Substitutions in a nanobody designed against the ATP synthase gamma subunit

The target was mitochondrial ATP synthase subunit gamma (ATPC) from Arabidopsis thaliana.

Target sequence: ISTQVVRNRMKSVKNIQKITKAMKMVAASKLRAVQGRAENSRGLWQPFTALLGDNPSIDVKKSVVVTLSSDKGLCGGINSTVVKVSRALYKLNAGPEKEVQFVIVGEKAKAIMFRDSKNDIVLSVTELNKNPLNYAQVSVLADDILKNVEFDALRIVYNKFHSVVAFLPTVSTVLSPEIIEKESEIGGKLGELDSYEIEGGETKGEILQNLAEFQFSCVMFNAVLENACSEMGARMSAMDSSSRNAGEMLDRLTLTYNRTRQASITTELIEIISGASALEAAK

Starting nanobody, numbered sequentially like the target: EVQLVESGGGVVQPGRSLRLSCAASGFTFSDYTMFWVRQAPGKGLEWIGQIYYSGSTEYNPSLKSLVTISRDDSTNTLYLQMNSLRAEDTAIYYCARFPRFYSYSGTRESFDVWGKGTLVTVSS

Predicted starting complex, target first:
Amino acid sequence: ISTQVVRNRMKSVKNIQKITKAMKMVAASKLRAVQGRAENSRGLWQPFTALLGDNPSIDVKKSVVVTLSSDKGLCGGINSTVVKVSRALYKLNAGPEKEVQFVIVGEKAKAIMFRDSKNDIVLSVTELNKNPLNYAQVSVLADDILKNVEFDALRIVYNKFHSVVAFLPTVSTVLSPEIIEKESEIGGKLGELDSYEIEGGETKGEILQNLAEFQFSCVMFNAVLENACSEMGARMSAMDSSSRNAGEMLDRLTLTYNRTRQASITTELIEIISGASALEAAK
Amino acid sequence: EVQLVESGGGVVQPGRSLRLSCAASGFTFSDYTMFWVRQAPGKGLEWIGQIYYSGSTEYNPSLKSLVTISRDDSTNTLYLQMNSLRAEDTAIYYCARFPRFYSYSGTRESFDVWGKGTLVTVSS
Repeated sequence: ISTQVVRNRMKSVKNIQKITKAMKMVAASKLRAVQGRAENSRGLWQPFTALLGDNPSIDVKKSVVVTLSSDKGLCGGINSTVVKVSRALYKLNAGPEKEVQFVIVGEKAKAIMFRDSKNDIVLSVTELNKNPLNYAQVSVLADDILKNVEFDALRIVYNKFHSVVAFLPTVSTVLSPEIIEKESEIGGKLGELDSYEIEGGETKGEILQNLAEFQFSCVMFNAVLENACSEMGARMSAMDSSSRNAGEMLDRLTLTYNRTRQASITTELIEIISGASALEAAK
Repeated sequence: EVQLVESGGGVVQPGRSLRLSCAASGFTFSDYTMFWVRQAPGKGLEWIGQIYYSGSTEYNPSLKSLVTISRDDSTNTLYLQMNSLRAEDTAIYYCARFPRFYSYSGTRESFDVWGKGTLVTVSS
């Protein structure tokens, strides 16, 4: 291996190190921008869940799995994890009189699931994160789902952010107003609504519909923010690992370069000595 | 092959009513939200309204009192009823299908399948 080949490899590896370090810093900046909002949004829907009840194992005829993924890669196992959980939910909830469909957010889960689940995908949306996330943007997506997708239960699959090195695959379940009303007849937590004074001219049914829609919007907002945090954290970890690996490779190439250069100098000295010896023999 | 074919256009006098039809084929019509859009000569596209898979409708506020959208899922047909037609209602009328696979950064009125259009001319 020539010193020039080693030098060219060193240059290439150093460029990779610079690029991955820059990508890590960008991901870190984006994580800091969204992390507090994700953490603050975790409590947004809890009062509604306490009022409306939840039953994540409830047996319903129509389940829709909302799979949240990223549009960009290089974020570890974020996307493969949500696809695996979504497929598991499909197997768990599908049956002779039970239908399961998918709503996919993000390019990466779409790409994976399109190959074998295309006929079960009823809605797929990409580029949600192209602009900074806010409640209004996510509420438009939530409205699209509510108005265009029939369901008894929505099961939102996302990666809840824990830390830069950890994310937790999470499923949040939101029930249709019809299922919520049915559960209240069985004496669930919704019975507490009857003890509250309802002001204005709205019916109990209208109030339940509005609360369920708001619950879904809040859960979606939190889930999207959590998944964005987990994406950025996983990208930071992946880029950090790539940058460290590039640094280790550069160290090894530096040793190879020094050995190659030393060997070349030794060979040149042998040639000079041999040439000098030949000249001496000629005298 | 996914197709949308409009019909029912023609020349009509002001004040009259007209019903346009849109025949759908090649997809499960009952699963899709459908739109009516029109384009007057020399102007951009104007959203008329839409009908969801559930049968619920939304209309352009400026046209709400003049139009009714309906669907017949057994015949895969979308309808647009227009009343009290005026000269400014002269346009090519298109039916369109709401995409199930879309980019969020696009507009909500981005459609993946369009019909050929049917010309409605309102003149005395």

All structures were computed, and every effect came from comparing predicted interfaces rather than from measurement.

The first mutant, Y102H in CDR3, was predicted to bind more weakly than the starting design, which was retained. Histidine offered a smaller, more polar ring, but neither nanobody could be placed reliably on the target, so no contact explained the difference.

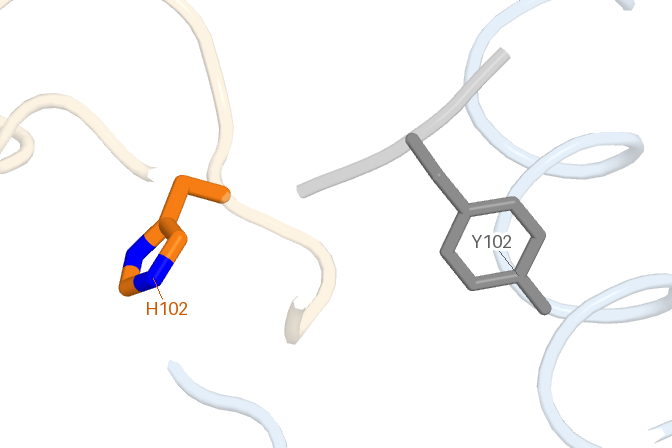
Y102H, with the old binder laid onto the new pose; old side chains are gray, new ones orange, and target residues, where drawn, blue. Only one of the repeated predictions is pictured each time, with dashes for its possible hydrogen bonds; some don't hold up in repeat predictions, and the text doesn't count them.

Q50N/R100K was expected to enhance affinity and became the best design so far. The nanobody now had a defined pose, in which N50 in CDR2 hydrogen-bonded to the backbone of target K147. In CDR3, K100 bonded to the backbone of target I121, lay against V122 and paired its main chain with that of S124 in a target strand. The shorter amide or the slimmer cation may have fitted better, but their effects were not separated.

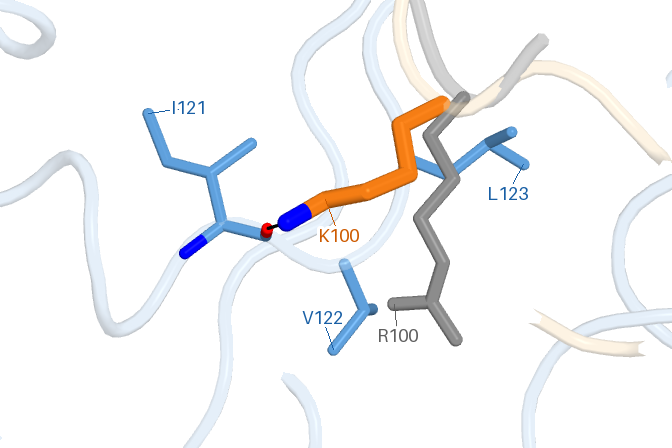
R100K with target I121, V122 and L123.

P99A, in CDR3, was predicted to destabilize the complex greatly and was discarded. The proline had only grazed target L123, yet the alanine mutant had no reliable pose. Because proline restricts the backbone, its role may have been to shape the loop.

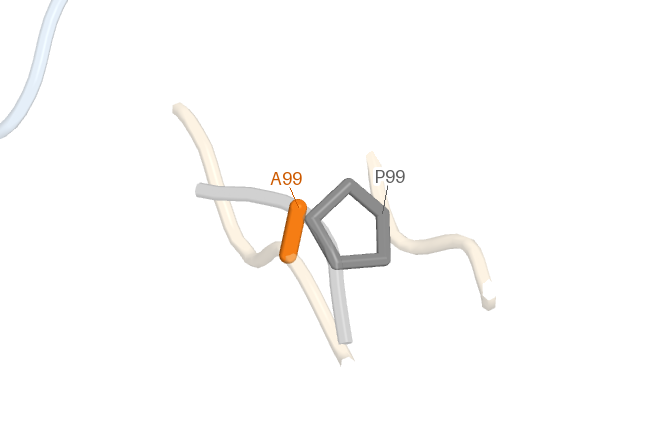
P99A, with the old binder laid onto the new pose.

Much weaker binding was also predicted for Y52A in CDR2. The tyrosine had hydrogen-bonded to the backbone of target L146 and K147 and rested along K147, N148, V149 and E150. A methyl group could replace neither its broad ring nor its hydroxyl, which probably explained why the binding mode became uncertain. Y52 was kept.

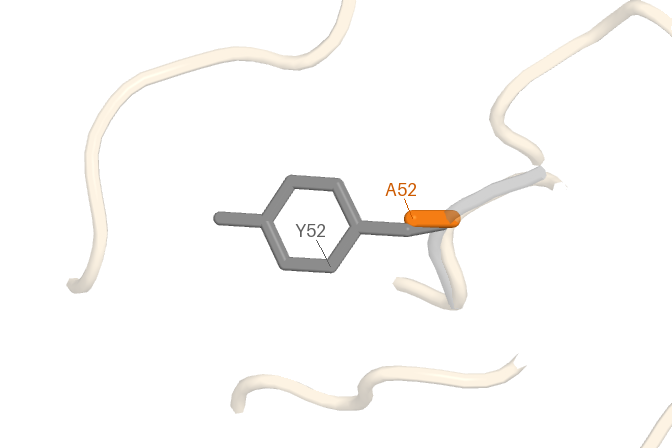
Y52A, with the old binder superimposed on the new pose.

N50E was expected to reduce affinity sharply, and N50 stayed. The asparagine had bonded to the backbone of target K147, whereas the mutant could not be positioned with confidence. Glutamate is longer, negatively charged and normally unable to donate a hydrogen bond, so the site appeared to suit a short, neutral amide.

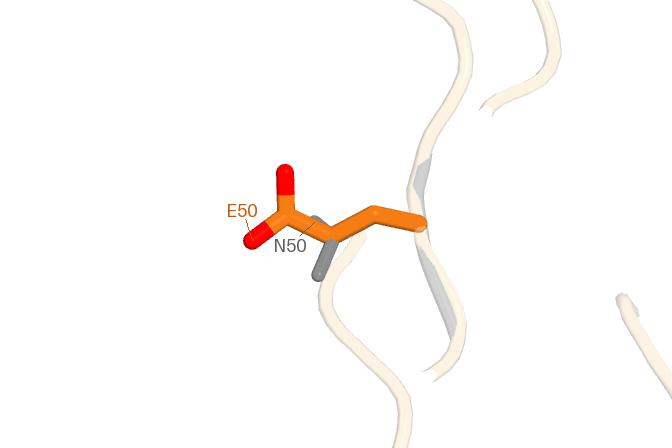
N50E, with the old binder overlaid on the new pose.

The double mutant F35W/K100N was predicted to bind far more weakly and was dropped. F35 in CDR1 had packed against target N148, and K100 had engaged target I121, V122 and S124. No dependable pose remained. Crowding by tryptophan or loss of the lysine's reach and charge could each have been responsible.

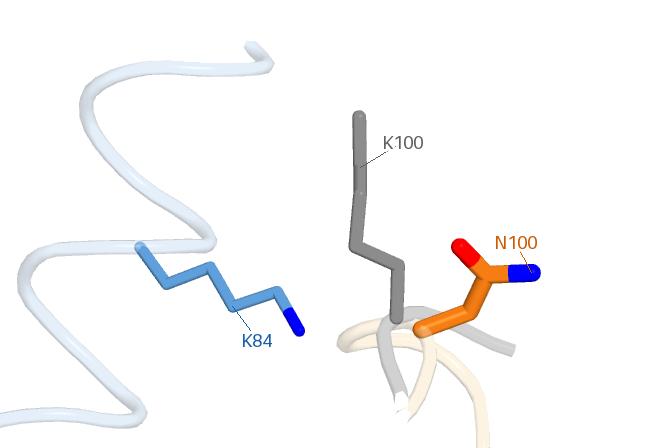
K100N with target K84, the old binder laid onto the new pose.

F35H/F101Y was predicted to stabilize the complex greatly, making it the best design so far. Where F35 had simply touched target N148, H35 formed a hydrogen bond, plausibly a better match for a polar amide. In CDR3, Y101 preserved the packing of F101 against target F114 and S124 but lost that with K110. The new bond was an attractive explanation, although neither substitution was tested alone.

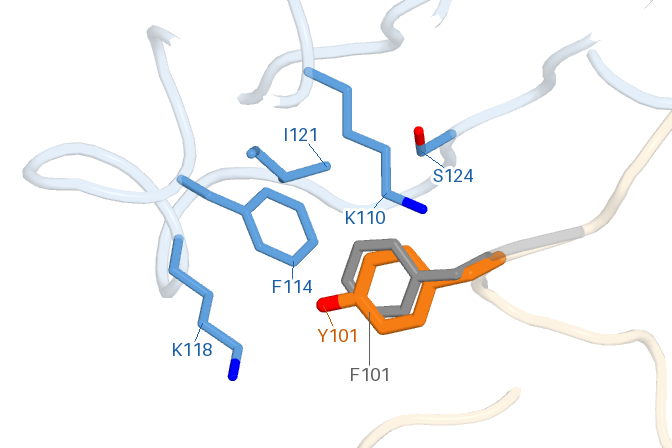
F101Y with target K110, F114, K118, I121 and S124.

Y52D/Y53K, in CDR2, was expected to reduce affinity severely and was rejected. Y52 had bonded to the backbone of target L146 and covered K147 through E150. Y53 had touched target V122 and bonded to target Q101 and the E150 backbone. The mutant had no trustworthy pose, perhaps because both rings were gone and the aspartate would have faced the target's acidic E150.

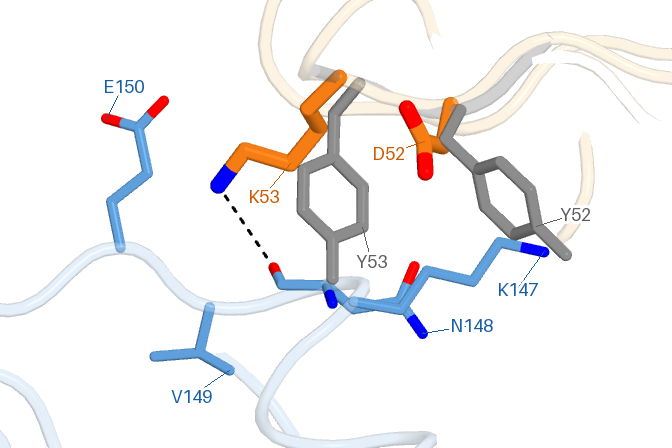
Y52D/Y53K with target K147, N148, V149 and E150, the old binder laid onto the new pose.

E58M/Y102V left predicted affinity essentially unchanged and was not adopted. In CDR2, methionine removed a negative charge near target E213 but only brushed L146 and K147. V102 kept the main-chain bonds to target S124 and T126, while giving up the tyrosine's packing with L123 and V125 and its bond to D144. Nearby contacts shifted too. Relief of repulsion may have offset the losses, or the backbone pairing may have mattered more than the ring.

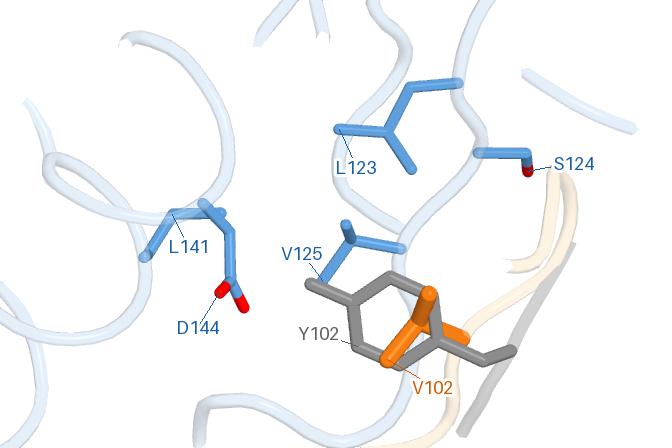
Y102V with target L123, S124, V125, L141 and D144.

E58M/Y101L was predicted to bind much more weakly and was set aside. Y101 had lain against target F114 and S124, and the mutant lacked a credible pose. Since E58M had been tolerated alongside Y102V, leucine was the likelier cause, suggesting that the target's F114 favored a flat aromatic partner.

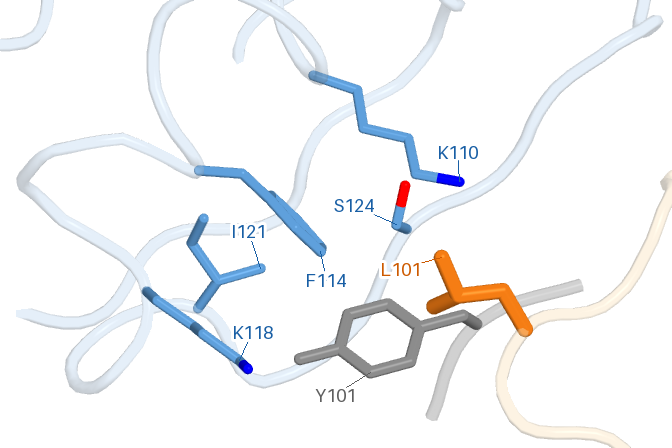
Y101L with target K110, F114, K118, I121 and S124.

With E58F/Y104W, the nanobody was predicted to bind more tightly, and this became the best design so far. F58 removed the like charge near target E213 and packed against Q209. In CDR3, W104 retained the main-chain pairing with target T126 and contact with L128 and Q137, gaining V125 but losing V140 and a bond to the Q137 backbone. Elsewhere, binder H35 reached target K147, and binder S103 switched its hydrogen bond from target E127 to T126. Reduced repulsion and new packing may both have contributed.

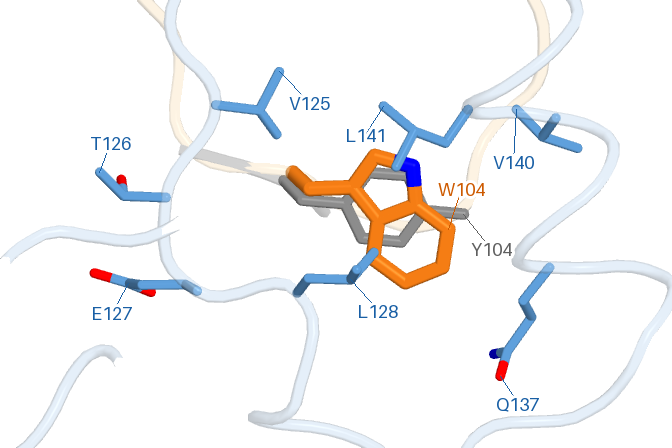
Y104W with target V125, T126, E127, L128, Q137, V140 and L141.

F58E/K100M was predicted to destabilize the complex markedly and was not carried forward. Its pose was uncertain. F58E removed the ring that had met target Q209, but earlier designs had held a pose with E58, which cast suspicion on K100M. By this stage K100 showed only its main-chain bond to target S124, so the contacts did not explain a need for lysine, though its charge may have mattered.

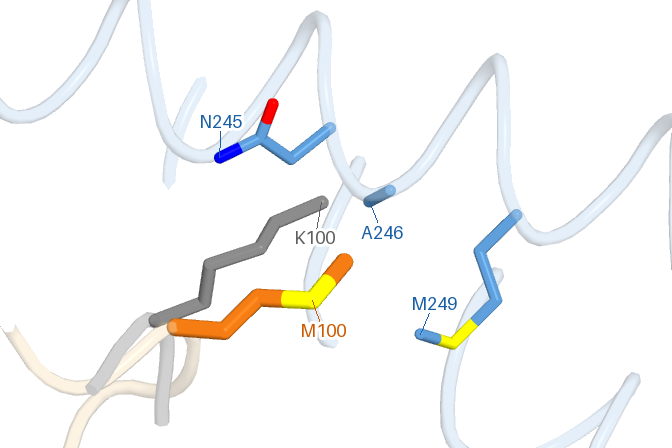
K100M with target N245, A246 and M249, the old binder laid onto the new pose.

Little change in affinity was expected from S54H/F58Y, so neither CDR2 substitution was kept. S54 had hydrogen-bonded to target E150, while H54 touched and bonded to both E99 and E150 of the target. Y58 kept the contact with target Q209, added K147 and bonded to E213. The extra contacts brought no evident gain, possibly because polar groups must give up bonds to water to form them.

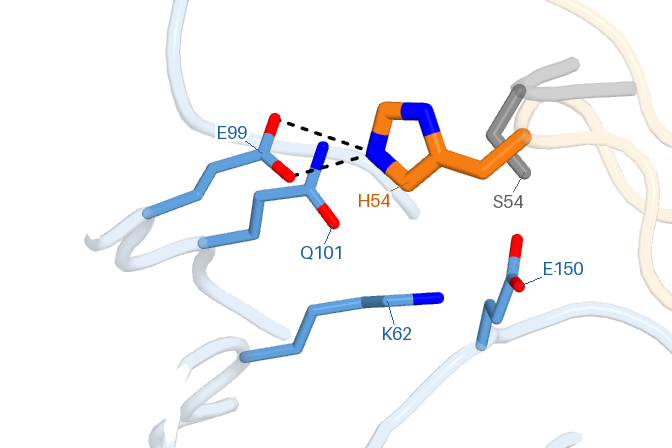
S54H with target K62, E99, Q101 and E150.

Y53L/W104I was expected to enhance affinity slightly and became the best design so far. L53 made no persistent contact, whereas Y53 had engaged target Q101 and V122. I104 kept the pairing with target T126 and the packing with V125 and L128, and exchanged Q137 for V140 and L141. Binder Y102 also gained packing against target D144, and binder S103 returned from target T126 to E127. A branched aliphatic side chain may have suited the hydrophobic patch around position 104, although its contribution was not isolated.

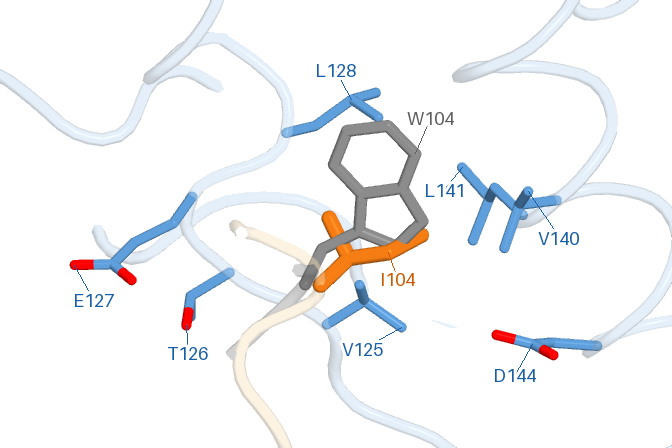
W104I with target V125, T126, E127, L128, V140, L141 and D144.

The best design overall carried F35H/Q50N/Y53L/E58F/R100K/F101Y/Y104I. It had a confidently modelled interface and was predicted to bind far more tightly than the starting nanobody.

Final sequence: EVQLVESGGGVVQPGRSLRLSCAASGFTFSDYTMHWVRQAPGKGLEWIGNIYLSGSTFYNPSLKSLVTISRDDSTNTLYLQMNSLRAEDTAIYYCARFPKYYSISGTRESFDVWGKGTLVTVSS

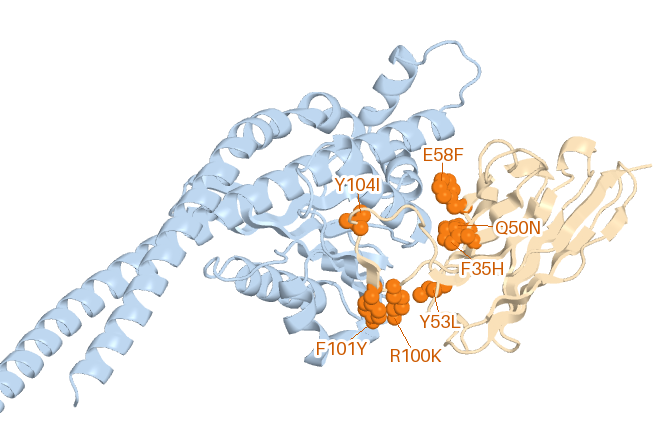
The final complex, with the target pale blue, the binder pale orange and side chains that differ from the start as orange spheres.

Taken together, the predictions favored a binder that gripped two neighboring parts of the target. At the target strand, CDR3 positions 100, 102 and 104 paired their backbones with S124 and T126. The preferred loop had proline at 99, lysine at 100, an aromatic ring at 101 against target F114, and a hydrophobic side chain at 104 among target V125, L128, V140 and L141. Tyrosine at 102 reached target D144, although valine was tolerated alongside E58M.

Along target L146 to E150, the predictions favored compact hydrogen-bonding side chains, histidine at 35 and asparagine at 50, together with tyrosine at 52 and an uncharged aromatic at 58. Position 53 needed no lasting contact, and added polar contacts at 54 and 58 offered no net benefit. The changes to avoid were acidic residues at 50, 52 and probably 58, and loss of P99 or the Y52 ring. On the less direct evidence of double mutants, replacing K100 or removing the ring at 101 was also disfavored.